Target, a cold-shock DNA-binding protein family domain from Bacteria: MLQEGKIKFFDSQKGFGFISPNEGNKDIFVHRNNVENLGFDQGLKDGEAVEFDVEETSKGLSAINVRSLA

Starting binder, a nanobody: EVQLVESGGGLVQPGGSLRLSCAASGVTLSIIAMGWFRQAPGKGREFVATHIPKEGGSRTNYADSVKGRFTISRDNAGNSVYLQMNSLRAEDTAVYYCLFILAEPGSYDELFLYWGQGTQVTVSS

Here is the predicted structure of the unmutated complex.
């Protein structure tokens, strides 16, 4: 199910960050490769509104299909 | 095998201070970020602070609720991360987890996240 949240922080050089879901109680890891239409060395800004799905992986929960709502 | 051990939690009065430590062993990849998260009763695990090594320094990030009160740092060897918590409040009560993010040298295409077992911090009169 598609969720909405805000970027807690994102490091554009290392290509990862965390999302704070608008509903729910757990910050979710996001890798740049799971962000739609994000170019090389681009990142998301702190506080940017996003929508996303959550996938359970061997590393834990990860955000996938992440898209900026800005 | 990567293992993380947190320590330094405990019971403290409001306005007090604690220093958390997290030591990593078995690390064979590059440590590209370290951090602290916390989980209060009935809530999910939320971001507290990160320390991201950079050439010539580091970048730190803090949750708004802890800015000015908490300080993240690392030891010179880089296998331990610390959280200095000052001016503690009841809402800081939580289990605190350290996080290490590792990667192969020179590549950020695959990141490996390792979480500690947690250390309890209780701020109460």
């Amino acid at each position: 199910m598609l969720q909405e949240g805000k970027i807690k922080f994102f490091d554009s050089q290392k290509g990862f960050g965390f999302i704070s879901p608008n509903e729910g109680n757990k910050d979710i890891f996001v890798h740049r490769n799971n962000v739609e239409n994000l170019g090389f060395d681009q990142g998301l800004k702190d506080g940017e509104a996003v929508e996303f799905d959550v996938e359970e992986t061997s590393k834990g929960l990860s955000a996938i299909n992440v898209r900026s709502l800005a | 095998e990567v293992q993380l051990v947190e320590s330094g939690g405990g019971l403290v009065q409001p306005g007090g201070s604690l220093r958390l430590s997290c030591a990593a062993s078995g690390v064979t990849l590059s440590i590209i970020a370290m951090g602290w998260f916390r989980q209060a009763p009935g809530k999910g695990r939320e971001f507290v602070a990160t320390h991201i090594p950079k050439e010539g320094g580091s970048r730190t990030n803090y949750a708004d609720s802890v800015k000015g009160r908490f300080t993240i740092s690392r030891d010179n060897a880089g296998n331990s991360v610390y959280l200095q918590m000052n001016s503690l409040r009841a809402e800081d009560t939580a289990v605190y987890y350290c996080l290490f993010i590792l990667a192969e040298p020179g590549s950020y295409d695959e990141l490996f996240l390792y979480w500690g077992q947690g250390t309890q911090v209780t701020v109460s009169s």

Numbering runs sequentially along each chain and follows no antibody scheme. Cold-shock domains are well known for binding single-stranded nucleic acids. The site here combines strand residues K8, F9, D11, F16, F18, F29 and H31 with loop residues Q13, K14, N25, K26, D27, N33 and K59. It is thus an aromatic surface edged by charged and polar groups.

In the starting model, the binder's I52 and L111 cover much of the centre: I52 lies against the target's D11, K14 and F16, and L111 against F16, F29 and H31. A33 and I101 also meet F16, L99 and F37 meet F18, and L113 meets F29. At the rim, K54 and R59 form salt bridges with the target's D11, while framework residues R45 and F47 hydrogen-bond to D27.

The structures and every effect on binding described below come from a prediction model's assessment of the interface; nothing has been measured.

### Candidate 1: E55D and R59A

Both swaps lie in CDR2. E55 has no steady contact with the target, whereas R59 forms a salt bridge with the target's D11. The modelled interface improves, and both swaps are carried forward. Neither D55 nor A59 makes a steady contact, so the contacts do not explain the gain, nor can it be assigned to one swap. The salt bridge from R59 is evidently dispensable in the model.

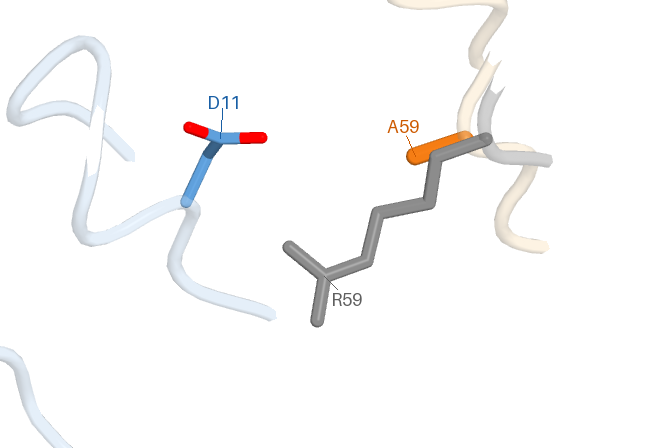
R59A in close-up, with the old side chain in gray, the new one in orange and the target's D11 in blue. Only one of the repeated predictions is pictured each time, with dashes for its possible hydrogen bonds; the text goes by what most predictions agree on, which may be fewer bonds.

### Candidate 2: I52G, Y108L and L111V

I52 (CDR2) rests on the target's D11, K14 and F16. In CDR3, Y108 lies against Q13 and K14 and its backbone hydrogen-bonds to H31, while L111 covers F16, F29 and H31. With all three swaps, the modelled interface deteriorates severely, and the best design so far stands. The binder's placement is too uncertain for new contacts to be read. All three side chains become smaller, which probably leaves less surface to cover the target, though the swaps cannot be separated.

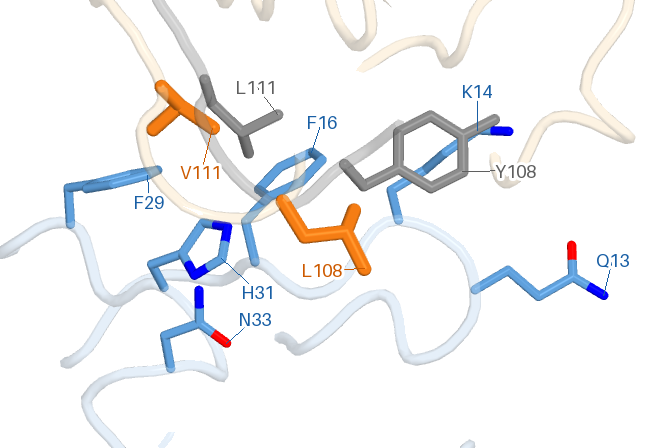
Y108L and L111V, with the target's Q13, K14, F16, F29, H31 and N33.

### Candidate 3: S30R, K54H and L111Y

S30 (CDR1) has no steady contact. K54 (CDR2) forms a salt bridge with the target's D11 and a hydrogen bond to Q13, and L111 (CDR3) lies on F16, F29 and H31. The modelled interface improves, and all three swaps are kept. Y111 retains the contacts of L111 and adds K14, which it both touches and hydrogen-bonds through the backbone. H54 hydrogen-bonds to D11 and rests on D11, Q13 and K14. R30, however, sits near K14, a like charge. Tyrosine's mix of aromatic surface and polar hydroxyl likely suits this mixed patch, but the gain belongs to the set.

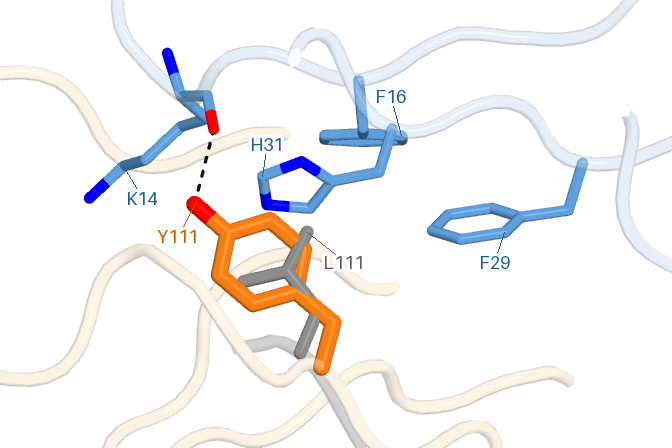
L111Y beside the target's K14, F16, F29 and H31.

### Candidate 4: R30I, I52L and Y114M

R30 sits near the target's like-charged K14, I52 covers D11, K14 and F16, and Y114 (CDR3) only grazes K59. The modelled interface deteriorates severely, and none of the swaps is kept. No dependable pose emerges, so the loss cannot be traced to a contact. Leucine is as apolar as isoleucine but differently branched; its fit at position 52 may matter, although two other swaps accompany it.

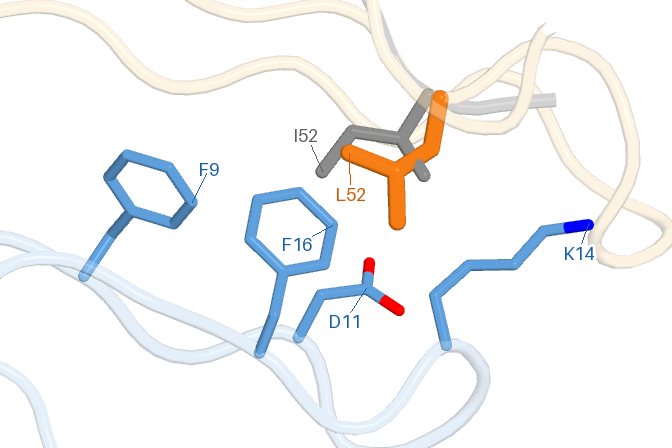
I52L laid onto the earlier design's pose, with the target's F9, D11, K14 and F16.

### Candidate 5: H54G

This single swap removes the side chain of H54, which hydrogen-bonds to the target's D11 and lies against D11, Q13 and K14. The modelled interface deteriorates severely, so H54 stays. The model cannot place the variant reliably. Glycine has no side chain with which to replace these contacts, the likeliest reason for the loss.

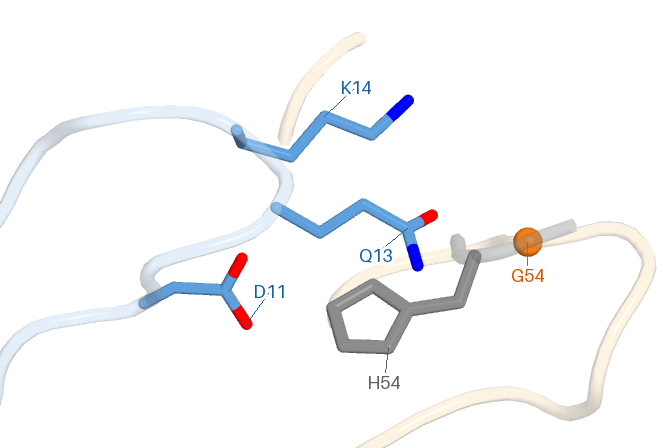
H54G laid onto the earlier design's pose, near the target's D11, Q13 and K14.

### Candidate 6: I32T, I52V and Y114G

I32 (CDR1) touches the target's K14 and F16, I52 covers D11, K14 and F16, and Y114 has a marginal contact with K59. Again the modelled interface deteriorates by a wide margin, and the best design so far is unchanged. The new pose is unreliable. Each swap trims the side chain or makes it more polar, so weaker apolar cover is a reasonable inference, but no single swap can be blamed.

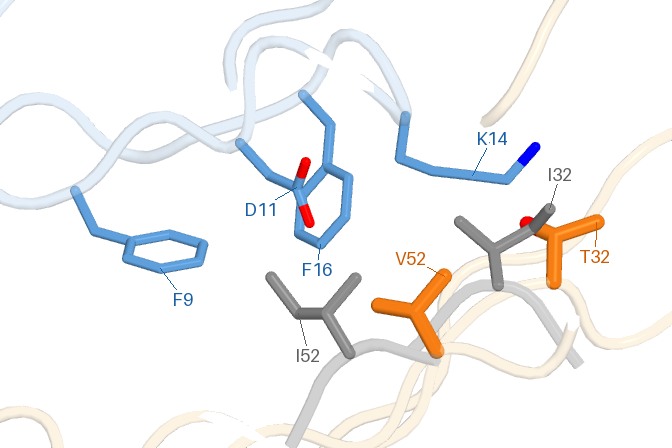
I32T and I52V, with the target's F9, D11, K14 and F16.

### Candidate 7: P53Q, D55H and I101F

P53 and D55 (both CDR2) use their backbones to hydrogen-bond to the target's K14 and Q13 respectively. I101 (CDR3) lies against F16. The modelled interface deteriorates heavily, and all three swaps are dropped. Without a trustworthy pose, their effects cannot be divided. One possibility is that the larger phenylalanine fits poorly at position 101.

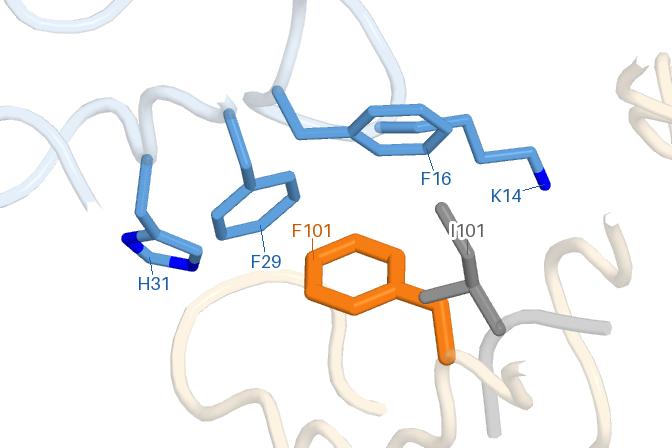
I101F, with the target's K14, F16, F29 and H31.

### Candidate 8: H54L

H54 is tested alone again, with its hydrogen bond to the target's D11 and its contacts with D11, Q13 and K14 at stake. The modelled interface deteriorates severely, and H54 is retained. The contacts of L54 cannot be read with confidence. Leucine has bulk but cannot hydrogen-bond through its side chain, which probably suits this polar, charged rim badly.

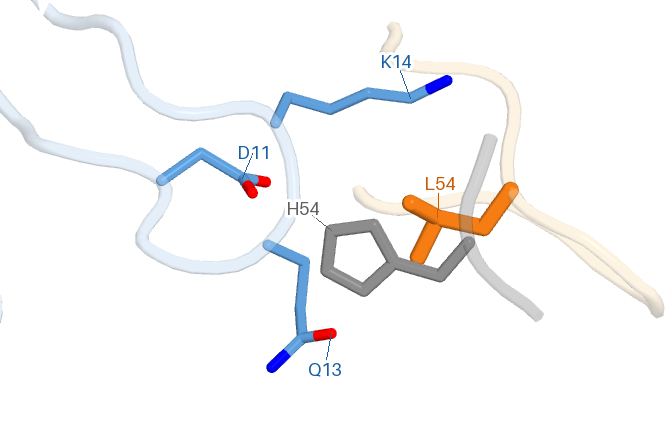
H54L near the target's D11, Q13 and K14.

### Candidate 9: I101V, D109G and L113I

All three swaps fall in CDR3. I101 lies on the target's F16, D109 hydrogen-bonds to N33, and L113 rests on F29. The result is a severe deterioration of the modelled interface, and the previous residues remain. The pose is not reliable. Valine offers less apolar surface than isoleucine, and glycine cannot reproduce a side-chain hydrogen bond; either could contribute.

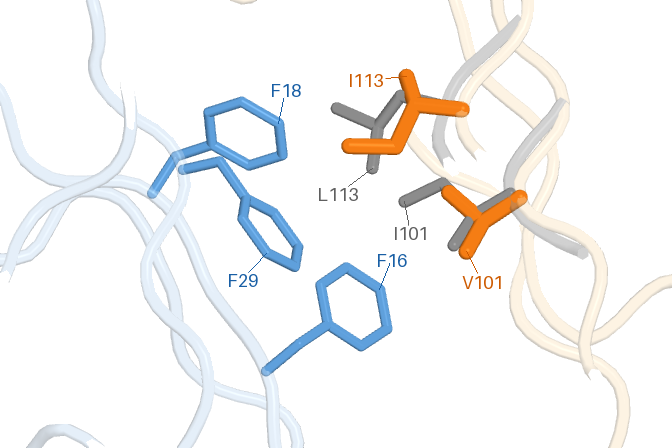
I101V and L113I laid onto the earlier design's pose, with the target's F16, F18 and F29.

### Candidate 10: H54Y and Y111L

H54 hydrogen-bonds to the target's D11 and touches D11, Q13 and K14. Y111 hydrogen-bonds to the backbone of K14 and lies on K14, F16, F29 and H31. The modelled interface deteriorates, though less drastically than in candidate 9, and neither swap is kept. Y54 still hydrogen-bonds to D11 and meets Q13 and K14; L111 keeps F16, F29 and H31 but loses K14. I32 and Y108 gain contacts with K14, while I32 leaves F16 and the D55 backbone releases Q13. Leucine's inability to hydrogen-bond probably contributes, but the two swaps are not separated.

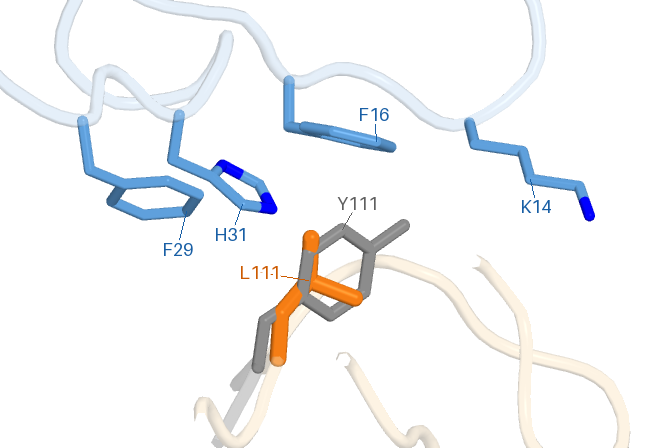
Y111L in the company of H54Y, with the target's K14, F16, F29 and H31.

### Candidate 11: I101W and D109T

I101 covers part of the target's F16, and D109 hydrogen-bonds to N33. The modelled interface deteriorates severely, leaving the best design so far in place. No pose is secure enough to show what W101 or T109 touches. Tryptophan is much larger than isoleucine and may be too bulky here, but the change at D109 clouds that reading.

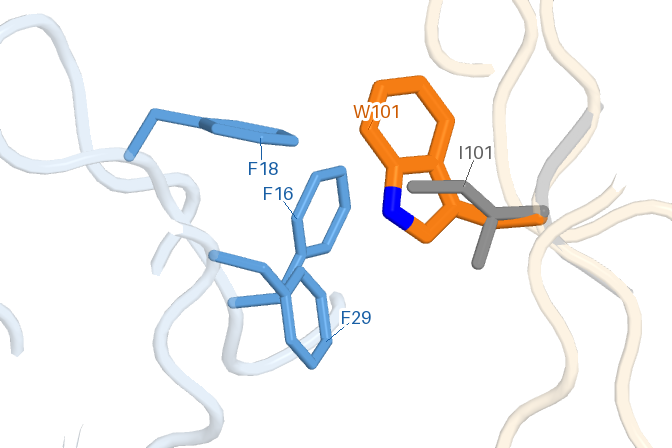
I101W laid onto the earlier design's pose, with the target's F16, F18 and F29.

### Candidate 12: H54R and Y111L

The same two positions as in candidate 10 change, now with arginine at 54. H54 engages the target's D11, Q13 and K14, and Y111 engages K14, F16, F29 and H31. The modelled interface deteriorates, and both swaps are rejected. R54 forms a salt bridge with D11 and a hydrogen bond to Q13, yet L111 again loses K14. As before, I32 leaves F16 and the D55 backbone loses Q13. The added salt bridge evidently does not offset the combined changes.

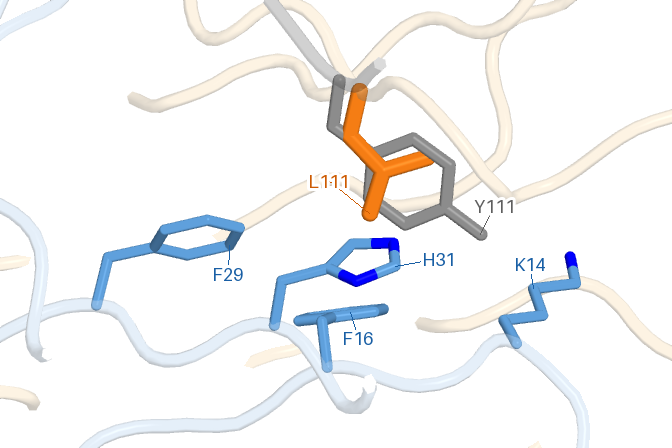
Y111L in the company of H54R, with the target's K14, F16, F29 and H31.

### Candidate 13: H54D

Here H54, with its hydrogen bond to the target's D11 and its contacts with D11, Q13 and K14, gives way to an acid. The modelled interface deteriorates severely, and H54 remains. The variant's contacts are not reliably resolved. Repulsion between D54 and the like-charged D11 is the probable reason.

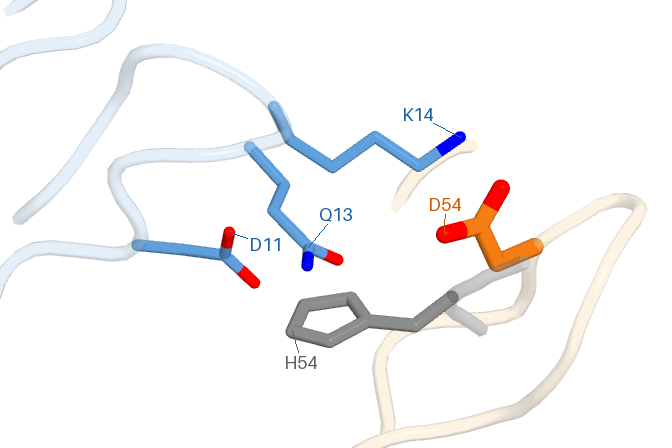
H54D beside the target's D11, Q13 and K14.

### Candidate 14: T50I

T50 (CDR2) lies against the target's F9. Replaced alone by isoleucine, it gives a modelled interface that improves, and T50I is carried forward. I50 keeps F9 and also reaches F16. A larger, wholly apolar side chain likely covers these aromatic rings better than threonine does.

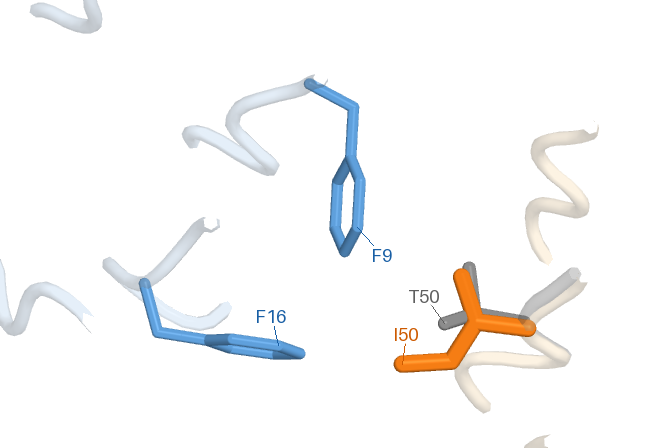
T50I, with the target's F9 and F16.

### Candidate 15: D55S and L113I

The backbone of D55 hydrogen-bonds to the target's Q13, and L113 rests on F29. The modelled interface deteriorates severely, so both original residues stay. S55 has no steady contact, I113 still meets F29, and L99 loses F18. These losses fit the direction of the result, but the contacts do not show which swap causes it.

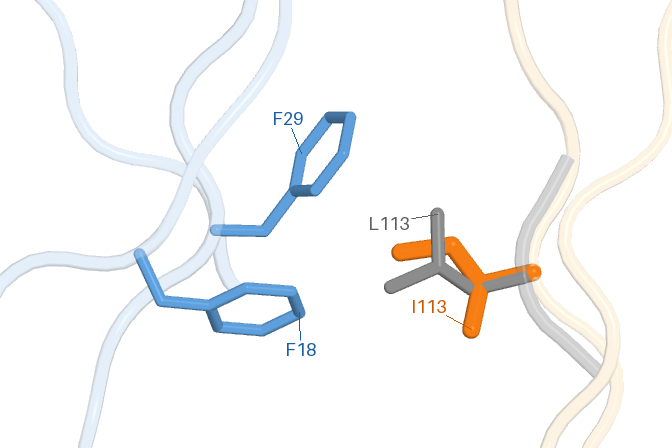
L113I, with the target's F18 and F29.

### Candidate 16: Y111S

Y111 is changed alone, putting at stake its hydrogen bond to the backbone of the target's K14 and its contacts with K14, F16, F29 and H31. The modelled interface deteriorates severely, and Y111 is retained. S111 makes only marginal contact with F29 and H31. H54 gains a hydrogen bond to Q13, but the D55 backbone loses its own. Serine is polar but small and not aromatic, so it probably cannot cover this surface.

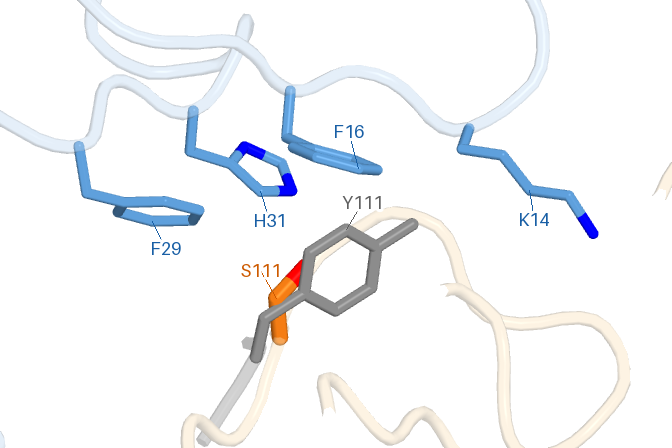
Y111S, with the target's K14, F16, F29 and H31.

### Candidate 17: A59V, I101V and F112S

A59 lies at the edge of the target's D11, I101 covers F16, and F112 (CDR3) rests on K59. The modelled interface deteriorates severely, and none of the swaps is adopted. V59 and S112 broadly keep their contacts, but V101 loses F16 and the Y108 backbone loses H31. Valine's smaller apolar surface may explain the lost F16 contact, though not necessarily the whole result.

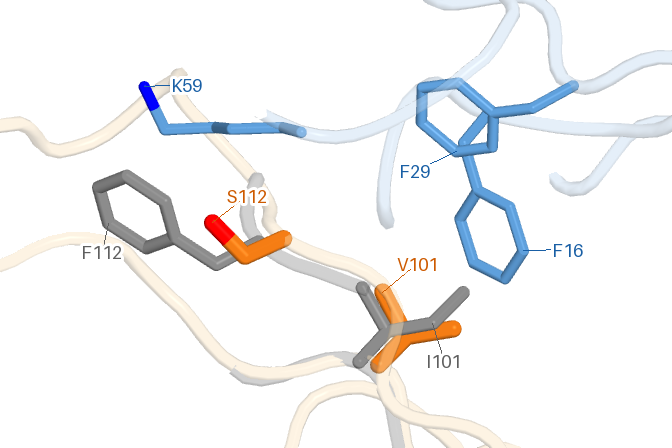
I101V and F112S, with the target's F16, F29 and K59.

### The final design and what the target wants

The best design overall is candidate 14, which carries S30R, T50I, K54H, E55D, R59A and L111Y: EVQLVESGGGLVQPGGSLRLSCAASGVTLRIIAMGWFRQAPGKGREFVAIHIPHDGGSATNYADSVKGRFTISRDNAGNSVYLQMNSLRAEDTAVYYCLFILAEPGSYDEYFLYWGQGTQVTVSS

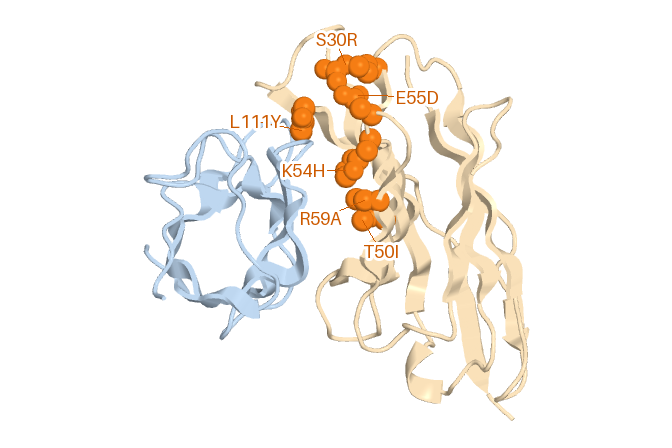
The whole final complex, with the target in pale blue, the binder in pale orange and the side chains that differ from the start as orange spheres.

Its modelled interface is far better than that of the starting design. The predictions favor apolar side chains over the target's aromatic centre. Isoleucine at 50 is the clearest case, since T50I improves the interface alone. Keeping I52, I101 and L113 also looks prudent: glycine, leucine and valine at 52, valine, phenylalanine and tryptophan at 101, and isoleucine at 113 all appear in much poorer candidates, but always beside other swaps.

Position 111 favors a large aromatic side chain that can also hydrogen-bond, spanning the target's K14, F16, F29 and H31. Serine fails there alone; leucine does worse only in company with changes at 54. At 54, near D11, Q13 and K14, histidine is favored. Glycine, leucine and aspartate each fail alone, while tyrosine and arginine are tested only alongside Y111L.

The predictions therefore advise against stripping side chains from this surface, placing an acid at 54 beside D11, or assuming that another salt bridge must help: the interface improves in the candidate that gives up R59. The roles of R30, D55 and D109 remain unresolved, because their swaps are never tested alone.